# Tuning a minibinder against an ABM domain-containing protein

A methionine on a target helix sits at the heart of this site, with phenylalanines and lysines nearby. The target is an ABM domain-containing protein from Alphaproteobacteria, and the binder is an 86-residue minibinder. All structures here are modeled, so read every effect on binding as a prediction, not a measurement.

Target sequence: MIMRIFQVVTKQGKEEEFGRFFTQKAIPMMKGTKGILQVLPGAPRPESPREFSFVMVWEDLDALKAFAGEDYASPHIDPAEADLVETRSIRHYELAEA

Starting binder: SELLRELRRLLREIERELEAAKTERLPPFGGFYVQHMVMQANRARELLRQAEEGGVDEREVERLIEEFRSAIRFYREAKEEARRAQ

The predicted pose of the binder on its target:
Amino acid sequence: MIMRIFQVVTKQGKEEEFGRFFTQKAIPMMKGTKGILQVLPGAPRPESPREFSFVMVWEDLDALKAFAGEDYASPHIDPAEADLVETRSIRHYELAEA
Amino acid sequence: SELLRELRRLLREIERELEAAKTERLPPFGGFYVQHMVMQANRARELLRQAEEGGVDEREVERLIEEFRSAIRFYREAKEEARRAQ
């Protein structure tokens, strides 16, 4: 099982716009994705108001590749996202307690 | 079956969207929408292959059709929203 941790820090003042996408589009689309065993969406705490995350558990690498493609580890930022996203990170781990 | 014909039609539709996405200006979070559509296309190809080999669960085909339509709709709505914001 593959743990995938996705993090975004939004640009200052873009928290609400990204939050609407996160809540209205990203969460429901991820929860409807075949091959994900768990989705833990992380909305910001008051002390870090621009930080969003997804912690995901994928059943295997094939399921993750079916979603993200062969280049699944690349932290690509689309030009259109550059208006909203200051930083993005994507990390993968083997789930140690399956 | 009519479900399999609809799935083939949606697969062609999403393949056209994915091809266009390679060269068009993407909306905010376009990569996320595109990744979701790629996954649905791969699932559709697998189900169509299974149907050729001996059959599929029609309920699974119906669910995929619904998810397929949603994936295309999410991307098209995002493109429309971005166009109106210009």
């Amino acid at each position: 099982m593959i743990m995938r941790i996705f993090q975004v820090v939004t640009k200052q003042g873009k928290e609400e716009e990204f939050g609407r996408f996160f809540t209205q589009k990203a969460i429901p689309m991820m929860k409807g994705t075949k091959g994900i065993l768990q989705v833990l969406p992380g909305a910001p705490r008051p002390e870090s108001p621009r930080e969003f995350s997804f912690v995901m558990v994928w059943e295997d690498l094939d399921a993750l590749k079916a979603f993200a493609g062969e280049d699944y580890a690349s932290p690509h930022i689309d030009p259109a996202e550059a208006d909203l996203v200051e930083t993005r990170s994507i990390r993968h781990y083997e789930l140690a307690e399956a | 079956s009519e479900l399999l014909r609809e799935l083939r039609r949606l697969l062609r539709e999403i393949e056209r969207e994915l091809e266009a996405a390679k060269t068009e200006r993407l909306p905010p979070f376009g990569g996320f929408y595109v990744q979701h559509m790629v996954m649905q296309a791969n699932r559709a190809r697998e189900l169509l292959r299974q149907a050729e080999e001996g059959g599929v669960d029609e309920r699974e085909v119906e669910r995929l059709i619904e998810e397929f339509r949603s994936a295309i709709r999410f991307y098209r709505e995002a493109k429309e929203e971005a166009r109106r914001a210009q």

That methionine is target Met29. In the starting model, it is surrounded by binder Phe32, Tyr33 and His36 from helix 2 and Phe74 from helix 3. Binder Phe29 reaches from a loop toward target Phe18 and Phe21, while binder Met39 and Arg43 lie near target Thr33 and Lys34. Each trial mutates the best design so far, called the parent.

## Trial 1: Gln35Arg

Gln35Arg likely makes the design a tighter binder than the parent. On binder helix 2, Gln35 only grazes target Phe67 and Ala68, whereas arginine rests against Ala68. The longer side chain may add enough packing to offset both its proximity to the like-charged target Arg88 and a lost contact between binder Met39 and target Ala66. The mutation is carried forward.

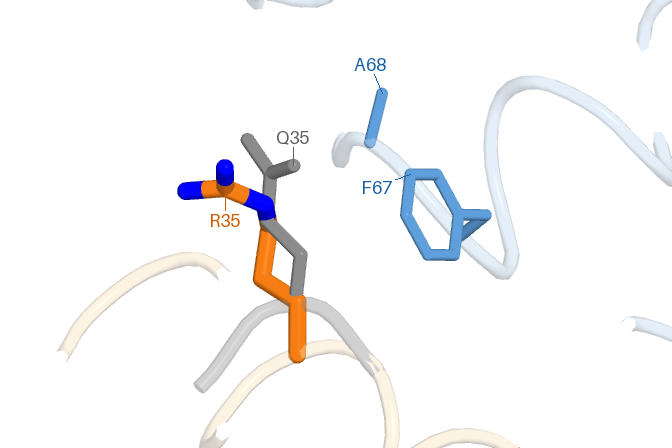
Gln35Arg beside target Phe67 and Ala68, with the old side chain in gray, the new one in orange and target residues in blue. Only one of the repeated predictions is pictured each time, with dashes for its possible hydrogen bonds; the description keeps to bonds found in a majority of the models.

## Trial 2: Glu67Ala

Glu67Ala, compared with the parent, is predicted to preserve affinity. Glu67 on binder helix 3 lies against target Gly32, and alanine makes no lasting contact. That touch apparently contributes little, and the parent stays as it is.

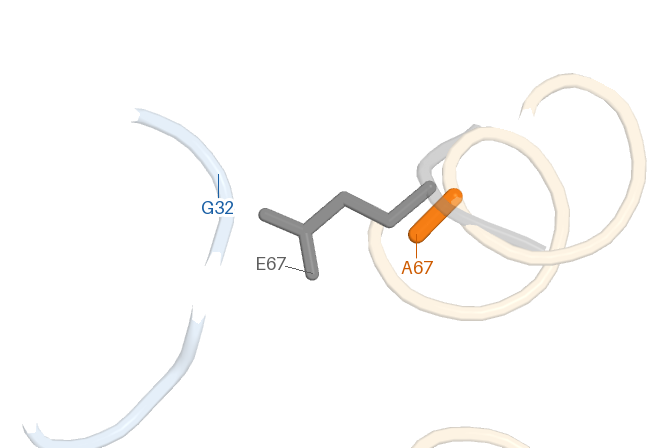
Glu67Ala near target Gly32.

## Trial 3: Glu81Tyr

Adding Glu81Tyr to the binder should make binding weaker. Glu81 on binder helix 3 forms a salt bridge with target Lys25, while the neutral tyrosine finds no steady partner. New contacts appear elsewhere, including binder Pro28 with target Ala80 and binder His36 with target Phe67, but they seem not to repay the lost charge pair. The parent keeps Glu81.

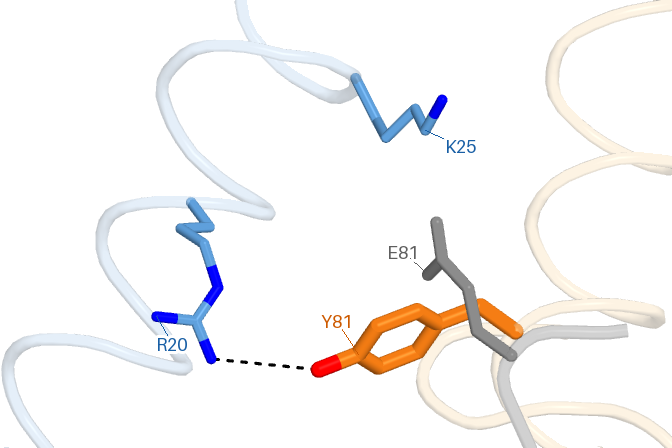
Glu81Tyr with target Arg20 and Lys25.

## Trial 4: Tyr33Phe + His36Phe

With Tyr33Phe + His36Phe, modeled binding appears diminished. Both sit on binder helix 2. Phe33 retains the tyrosine's contacts with target Phe21, Lys25 and Met29. Phe36 extends beyond Met29 to target Met30, Thr33 and Phe67, but cannot make the histidine's hydrogen bond to the Met29 backbone. Binder Arg43 also leaves target Lys34. The missing hydrogen bond is a plausible cause, although this trial cannot separate the mutations. Neither is kept.

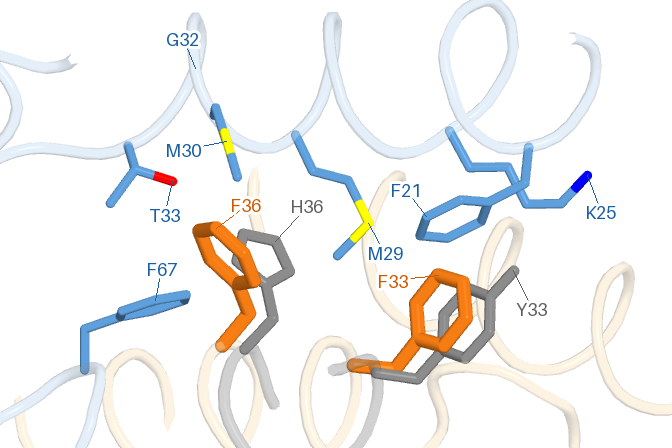
Tyr33Phe + His36Phe among target Phe21, Lys25, Met29, Met30, Thr33 and Phe67.

## Trial 5: Phe32Trp

In predicted binding, Phe32Trp is neither a gain nor a loss. Phe32 on binder helix 2 nestles among target Phe21, Ala26, Met29, Met30 and Phe67. Tryptophan gives up Phe67 and reaches target Phe6 and Phe54. This hydrophobic pocket seems to accept a larger ring without rewarding it, and Phe32 stays.

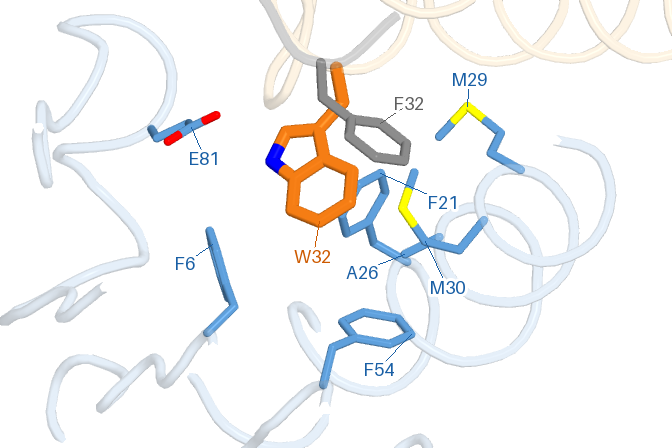
Phe32Trp among target Phe6, Phe21, Ala26, Met29, Met30 and Phe54.

## Trial 6: His36Val + Glu81Phe

His36Val + Glu81Phe likely makes a far looser binder than the parent. Valine cannot reproduce the hydrogen bond from binder His36 to the target Met29 backbone, and phenylalanine cannot form a salt bridge with target Lys25. The variant has no reliable modeled placement, so its contacts are unknown and either loss could matter. The pair is dropped.

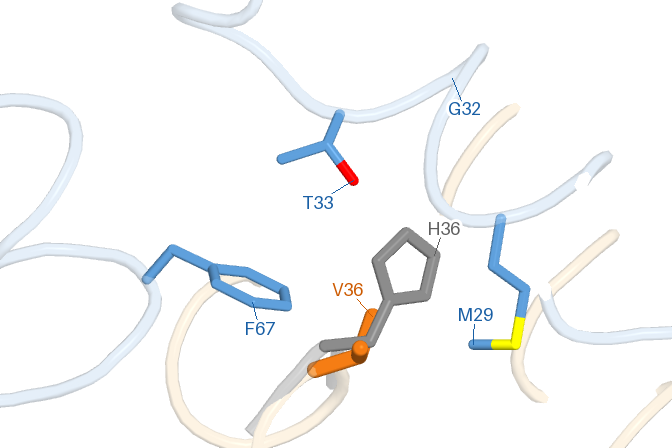
His36Val near target Met29, Gly32, Thr33 and Phe67.

## Trial 7: Glu81Phe

Glu81Phe alone is predicted to reduce affinity sharply. The complex is again too uncertain to read, so this mutation is enough for a large loss without His36Val. Both aromatic replacements remove the acid facing target Lys25, which suggests that the charge matters in this parent. The contacts do not explain why phenylalanine fares worse than tyrosine. Glu81 remains.

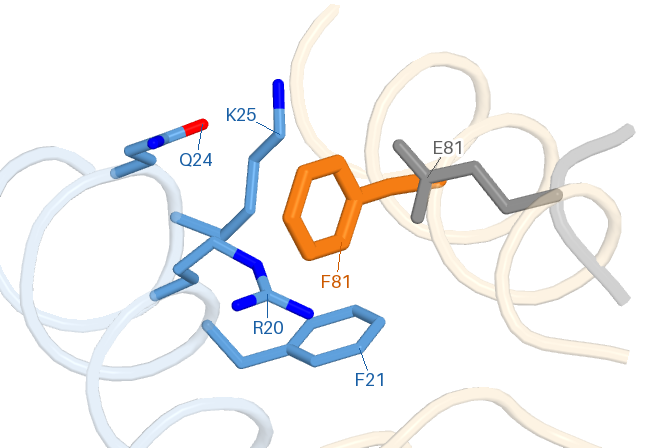
Glu81Phe with target Arg20, Phe21, Gln24 and Lys25.

## Trial 8: Glu67Asp + Glu77Gln

Adding Glu67Asp + Glu77Gln should leave binding about the same. On binder helix 3, the shorter Asp67 only brushes target Gly32, where glutamate rests more fully. Position 77 skims target Lys25 whether charged or neutral. Both positions look peripheral in this parent, which is unchanged.

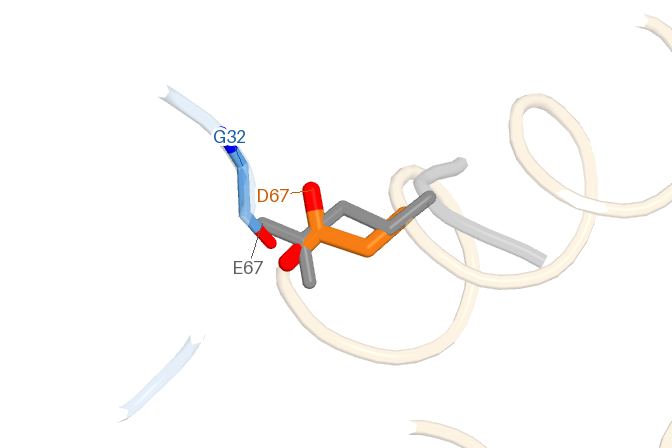
Glu67Asp beside target Gly32.

## Trial 9: Phe29Tyr + Tyr33Phe

In the presence of Phe29Tyr + Tyr33Phe, computed binding appears diminished. The parent's loop residue Phe29 touches target Phe18, Phe21, Glu81 and Leu84, and its Tyr33 touches target Phe21, Lys25 and Met29. The pair adds a hydroxyl to one ring and removes it from the other. A polar group may suit the largely hydrophobic surroundings of position 29 poorly, but without a trustworthy pose that is conjecture. Neither mutation is retained.

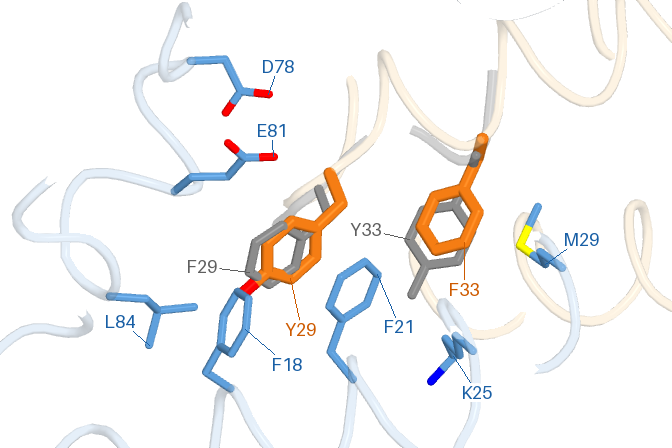
Phe29Tyr + Tyr33Phe with target Phe18, Phe21, Lys25, Met29, Glu81 and Leu84.

## Trial 10: Tyr33Trp + Glu67Ser

Tyr33Trp + Glu67Ser is a large step backward in predicted binding, and no dependable arrangement of the complex emerges. Since binder position 67 tolerates alanine and aspartate, suspicion falls on Trp33, which may be too bulky for the tyrosine's place against target Phe21, Lys25 and Met29. It is not tested alone here, and the parent stands.

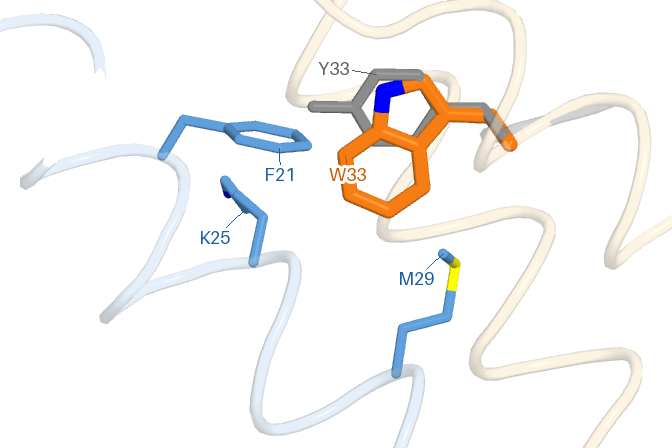
Tyr33Trp beside target Phe21, Lys25 and Met29.

## Trial 11: Phe68Met + Ala78Asp

Phe68Met + Ala78Asp likely makes a far tighter binder than the parent. Both lie on binder helix 3, where neither original residue steadily contacts the target. Met68 does not either, but Asp78 forms a salt bridge with target Lys25, taking over from binder Glu81.

The packing shifts too. Binder His36 gains target Met30 and Phe67, and binder Pro28 gains target Leu84, while binder Phe32 loses target Phe67 and binder Phe74 loses target Pro28. A better-placed acid is the most visible explanation, although Met68 could help by adjusting how the binder's helices sit together. Both mutations are carried forward.

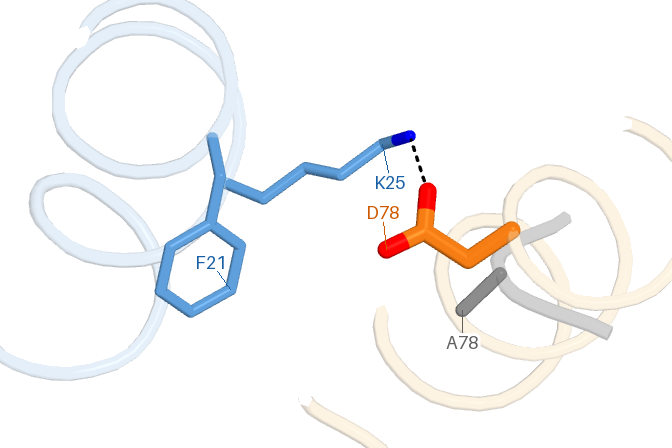
Ala78Asp with target Phe21 and Lys25.

## Trial 12: Tyr33Met

Tyr33Met, compared with the new parent, is predicted to reduce affinity greatly. Tyrosine spans target Phe21 and Met29, while methionine holds only Met29. Binder His36 also loses target Met30 and Phe67, and binder Phe74 trades target Met29 for Phe21. A flat, rigid ring may organize this cluster in a way a flexible chain cannot. Tyr33 stays.

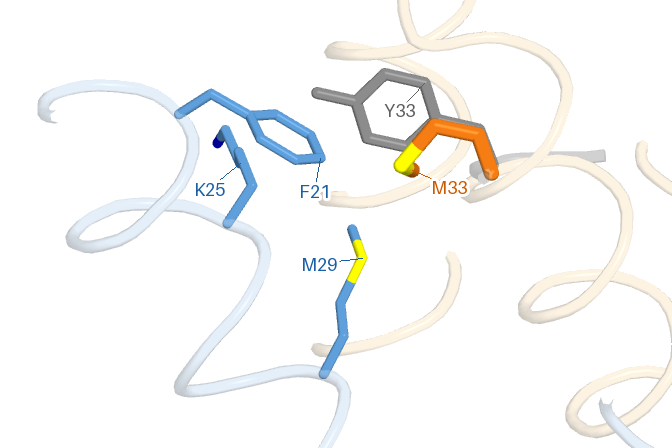
Tyr33Met near target Phe21, Lys25 and Met29.

## Trial 13: Tyr33Phe

Adding Tyr33Phe should make binding no different. Phenylalanine keeps target Phe21 and Met29 and also touches Lys25, so the hydroxyl looks dispensable. That points toward His36Phe and Phe29Tyr in trials 4 and 9, though the parent differs. Binder Asp78 loses its salt bridge here at no evident cost, a reason not to credit that bridge with the whole gain in trial 11. The parent is retained.

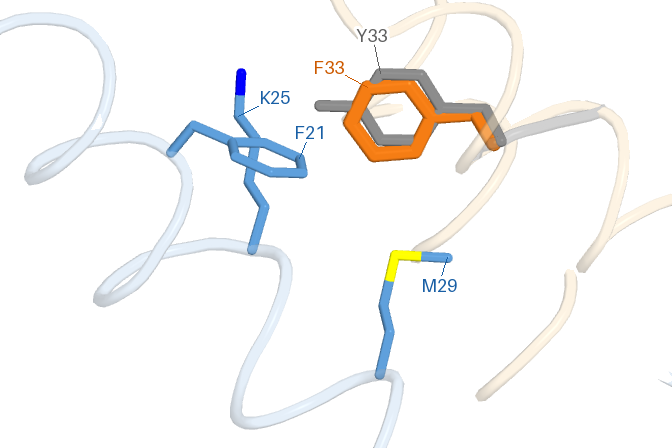
Tyr33Phe against target Phe21, Lys25 and Met29.

## Trial 14: Arg35Leu

With Arg35Leu, modeled binding appears greatly diminished. Both side chains lean on target Phe67 from binder helix 2, so the contacts do not explain the drop. Arginine outperforms both glutamine and leucine, perhaps through its combination of length and charge, and it is kept.

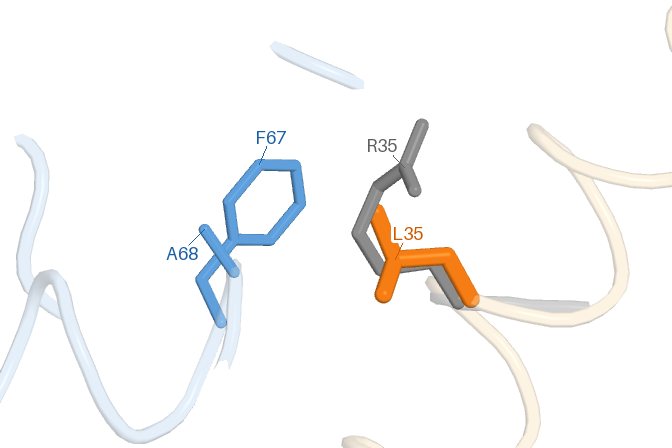
Arg35Leu beside target Phe67 and Ala68.

## Trial 15: Asp78Tyr

In terms of predicted binding, Asp78Tyr is a major step backward. It replaces the small acid paired with target Lys25 with a bulky neutral ring, and the binder can no longer be placed with confidence. Lost charge, crowding or both could be responsible. Asp78 remains.

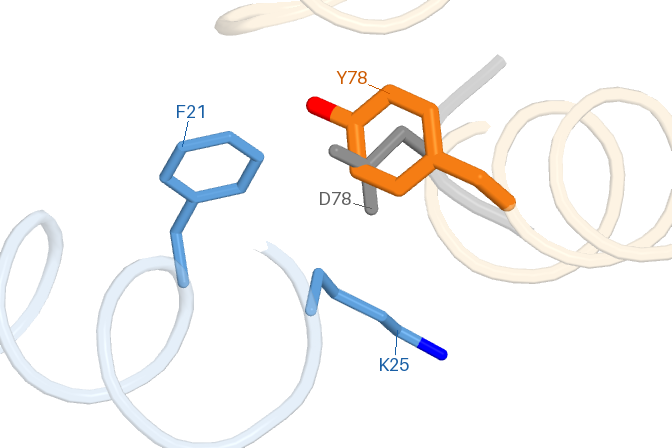
Asp78Tyr near target Phe21 and Lys25.

## Trial 16: His36Arg

His36Arg likely makes a much looser binder than the parent. Histidine fits against target Met29, Met30 and Phe67. Arginine keeps Met29 and Phe67 and gains a hydrogen bond to target Thr33, but loses Met30. A long, charged side chain may be costly in this mostly nonpolar spot, even with a hydrogen-bond partner. His36 stays.

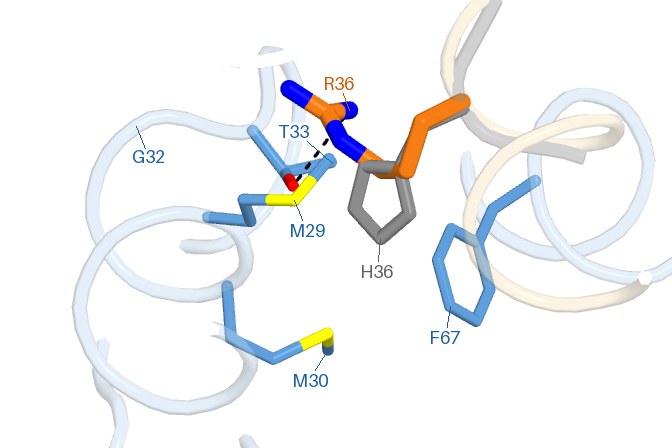
His36Arg among target Met29, Met30, Thr33 and Phe67.

## Trial 17: Phe29Leu + Tyr33Asp

Phe29Leu + Tyr33Asp is predicted to reduce affinity severely, leaving no credible bound model. The parent's Phe29 covers target Phe18, Phe21 and Leu84, and its Tyr33 covers target Phe21 and Met29. Putting a short acid against those last residues is the likelier problem, given the result with Tyr33Met, but Leu29 may contribute. Both are discarded.

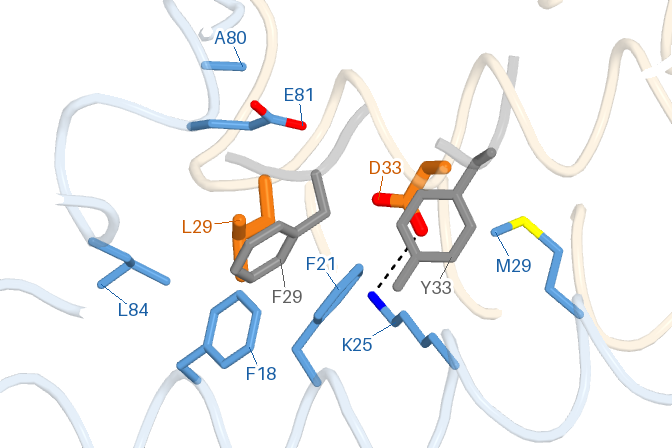
Phe29Leu + Tyr33Asp with target Phe18, Phe21, Lys25, Met29 and Leu84.

## Trial 18: Phe29Ala + Arg43His

Adding Phe29Ala + Arg43His should make binding tighter. In the binder loop, Ala29 keeps target Phe21 but gives up Phe18 and Leu84. On helix 2, His43 contacts target Lys34 as arginine does, but without setting a full positive charge beside it. Binder Arg35 gains target Ala68 and binder Met39 gains target Lys34, while binder Glu81 approaches the like-charged target Glu17.

Relief of repulsion at Lys34 is a reasonable explanation, and a smaller loop residue might also let the binder settle differently. Neither mutation is tested alone, and both are carried forward.

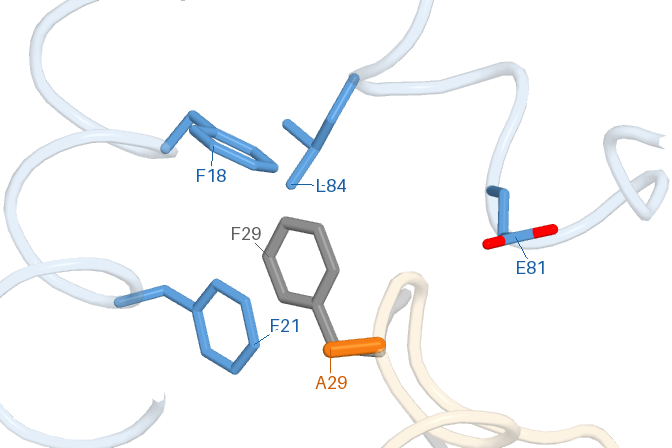
Phe29Ala near target Phe18, Phe21, Glu81 and Leu84.

## Trial 19: Met39Ala

In the presence of Met39Ala, computed binding appears enhanced. Met39 on binder helix 2 contacts target Thr33, Lys34, Ala66 and Phe67, whereas alanine scarcely reaches Ala66 and Phe67. Binder Glu81 also no longer sits close to target Glu17. Losing contacts does not itself explain a gain, but methionine may crowd this spot, and alanine favors a helix. The mutation is kept.

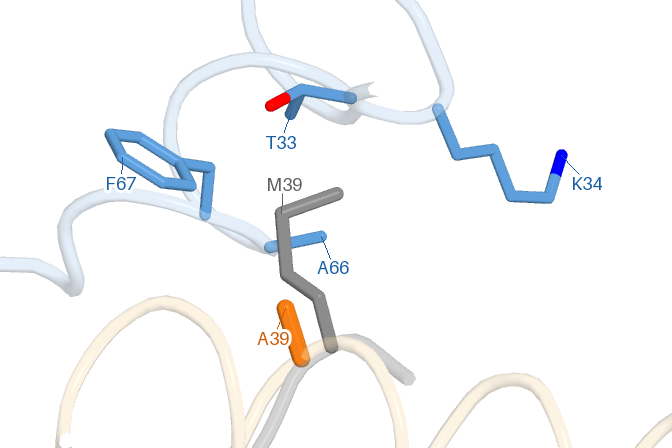
Met39Ala beside target Thr33, Lys34, Ala66 and Phe67.

## The resulting design

The best design overall carries Phe29Ala + Gln35Arg + Met39Ala + Arg43His + Phe68Met + Ala78Asp. It is predicted to bind far better than the start, and its interface is modeled with confidence.

Final binder: SELLRELRRLLREIERELEAAKTERLPPAGGFYVRHMVAQANHARELLRQAEEGGVDEREVERLIEEMRSAIRFYREDKEEARRAQ

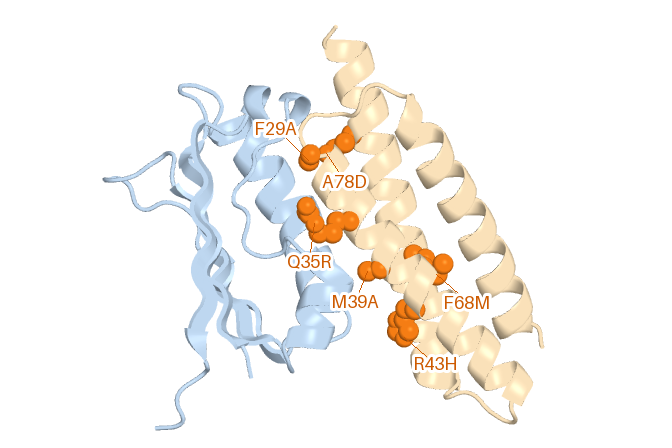
The whole final complex, with the target in pale blue, the binder in pale orange and side chains that differ from the start as orange spheres.

## What this target wants from a binder

The predictions favor an aromatic cluster around target Met29 and Phe21, supplied by binder Phe32, Tyr33, His36 and Phe74. Position 32 accepts phenylalanine or tryptophan. Position 33 does best with tyrosine or phenylalanine, while methionine fares badly, as do paired mutations containing tryptophan or aspartate there. At position 36, histidine offers compact packing plus a hydrogen bond, made to target Thr33 in the final model, and every variant replacing it ranks lower.

Around that core, the models favor attention to the target's lysines. Target Lys25 suits acids on binder helix 3, finally Glu77 and Asp78, so avoid swapping its salt-bridge partner for an aromatic residue. Near target Lys34, the preferred design has histidine instead of arginine at binder position 43, though that change comes together with Ala29. Arginine is favored at binder position 35, against target Phe67 and Ala68, where leucine is predicted to be costly.

Binder position 67 seems forgiving, position 29 can be small alongside His43, and position 39 does better as alanine than as methionine. The predictions favor keeping the central rings and pairing the nearby charges over adding bulk simply to touch more of the target.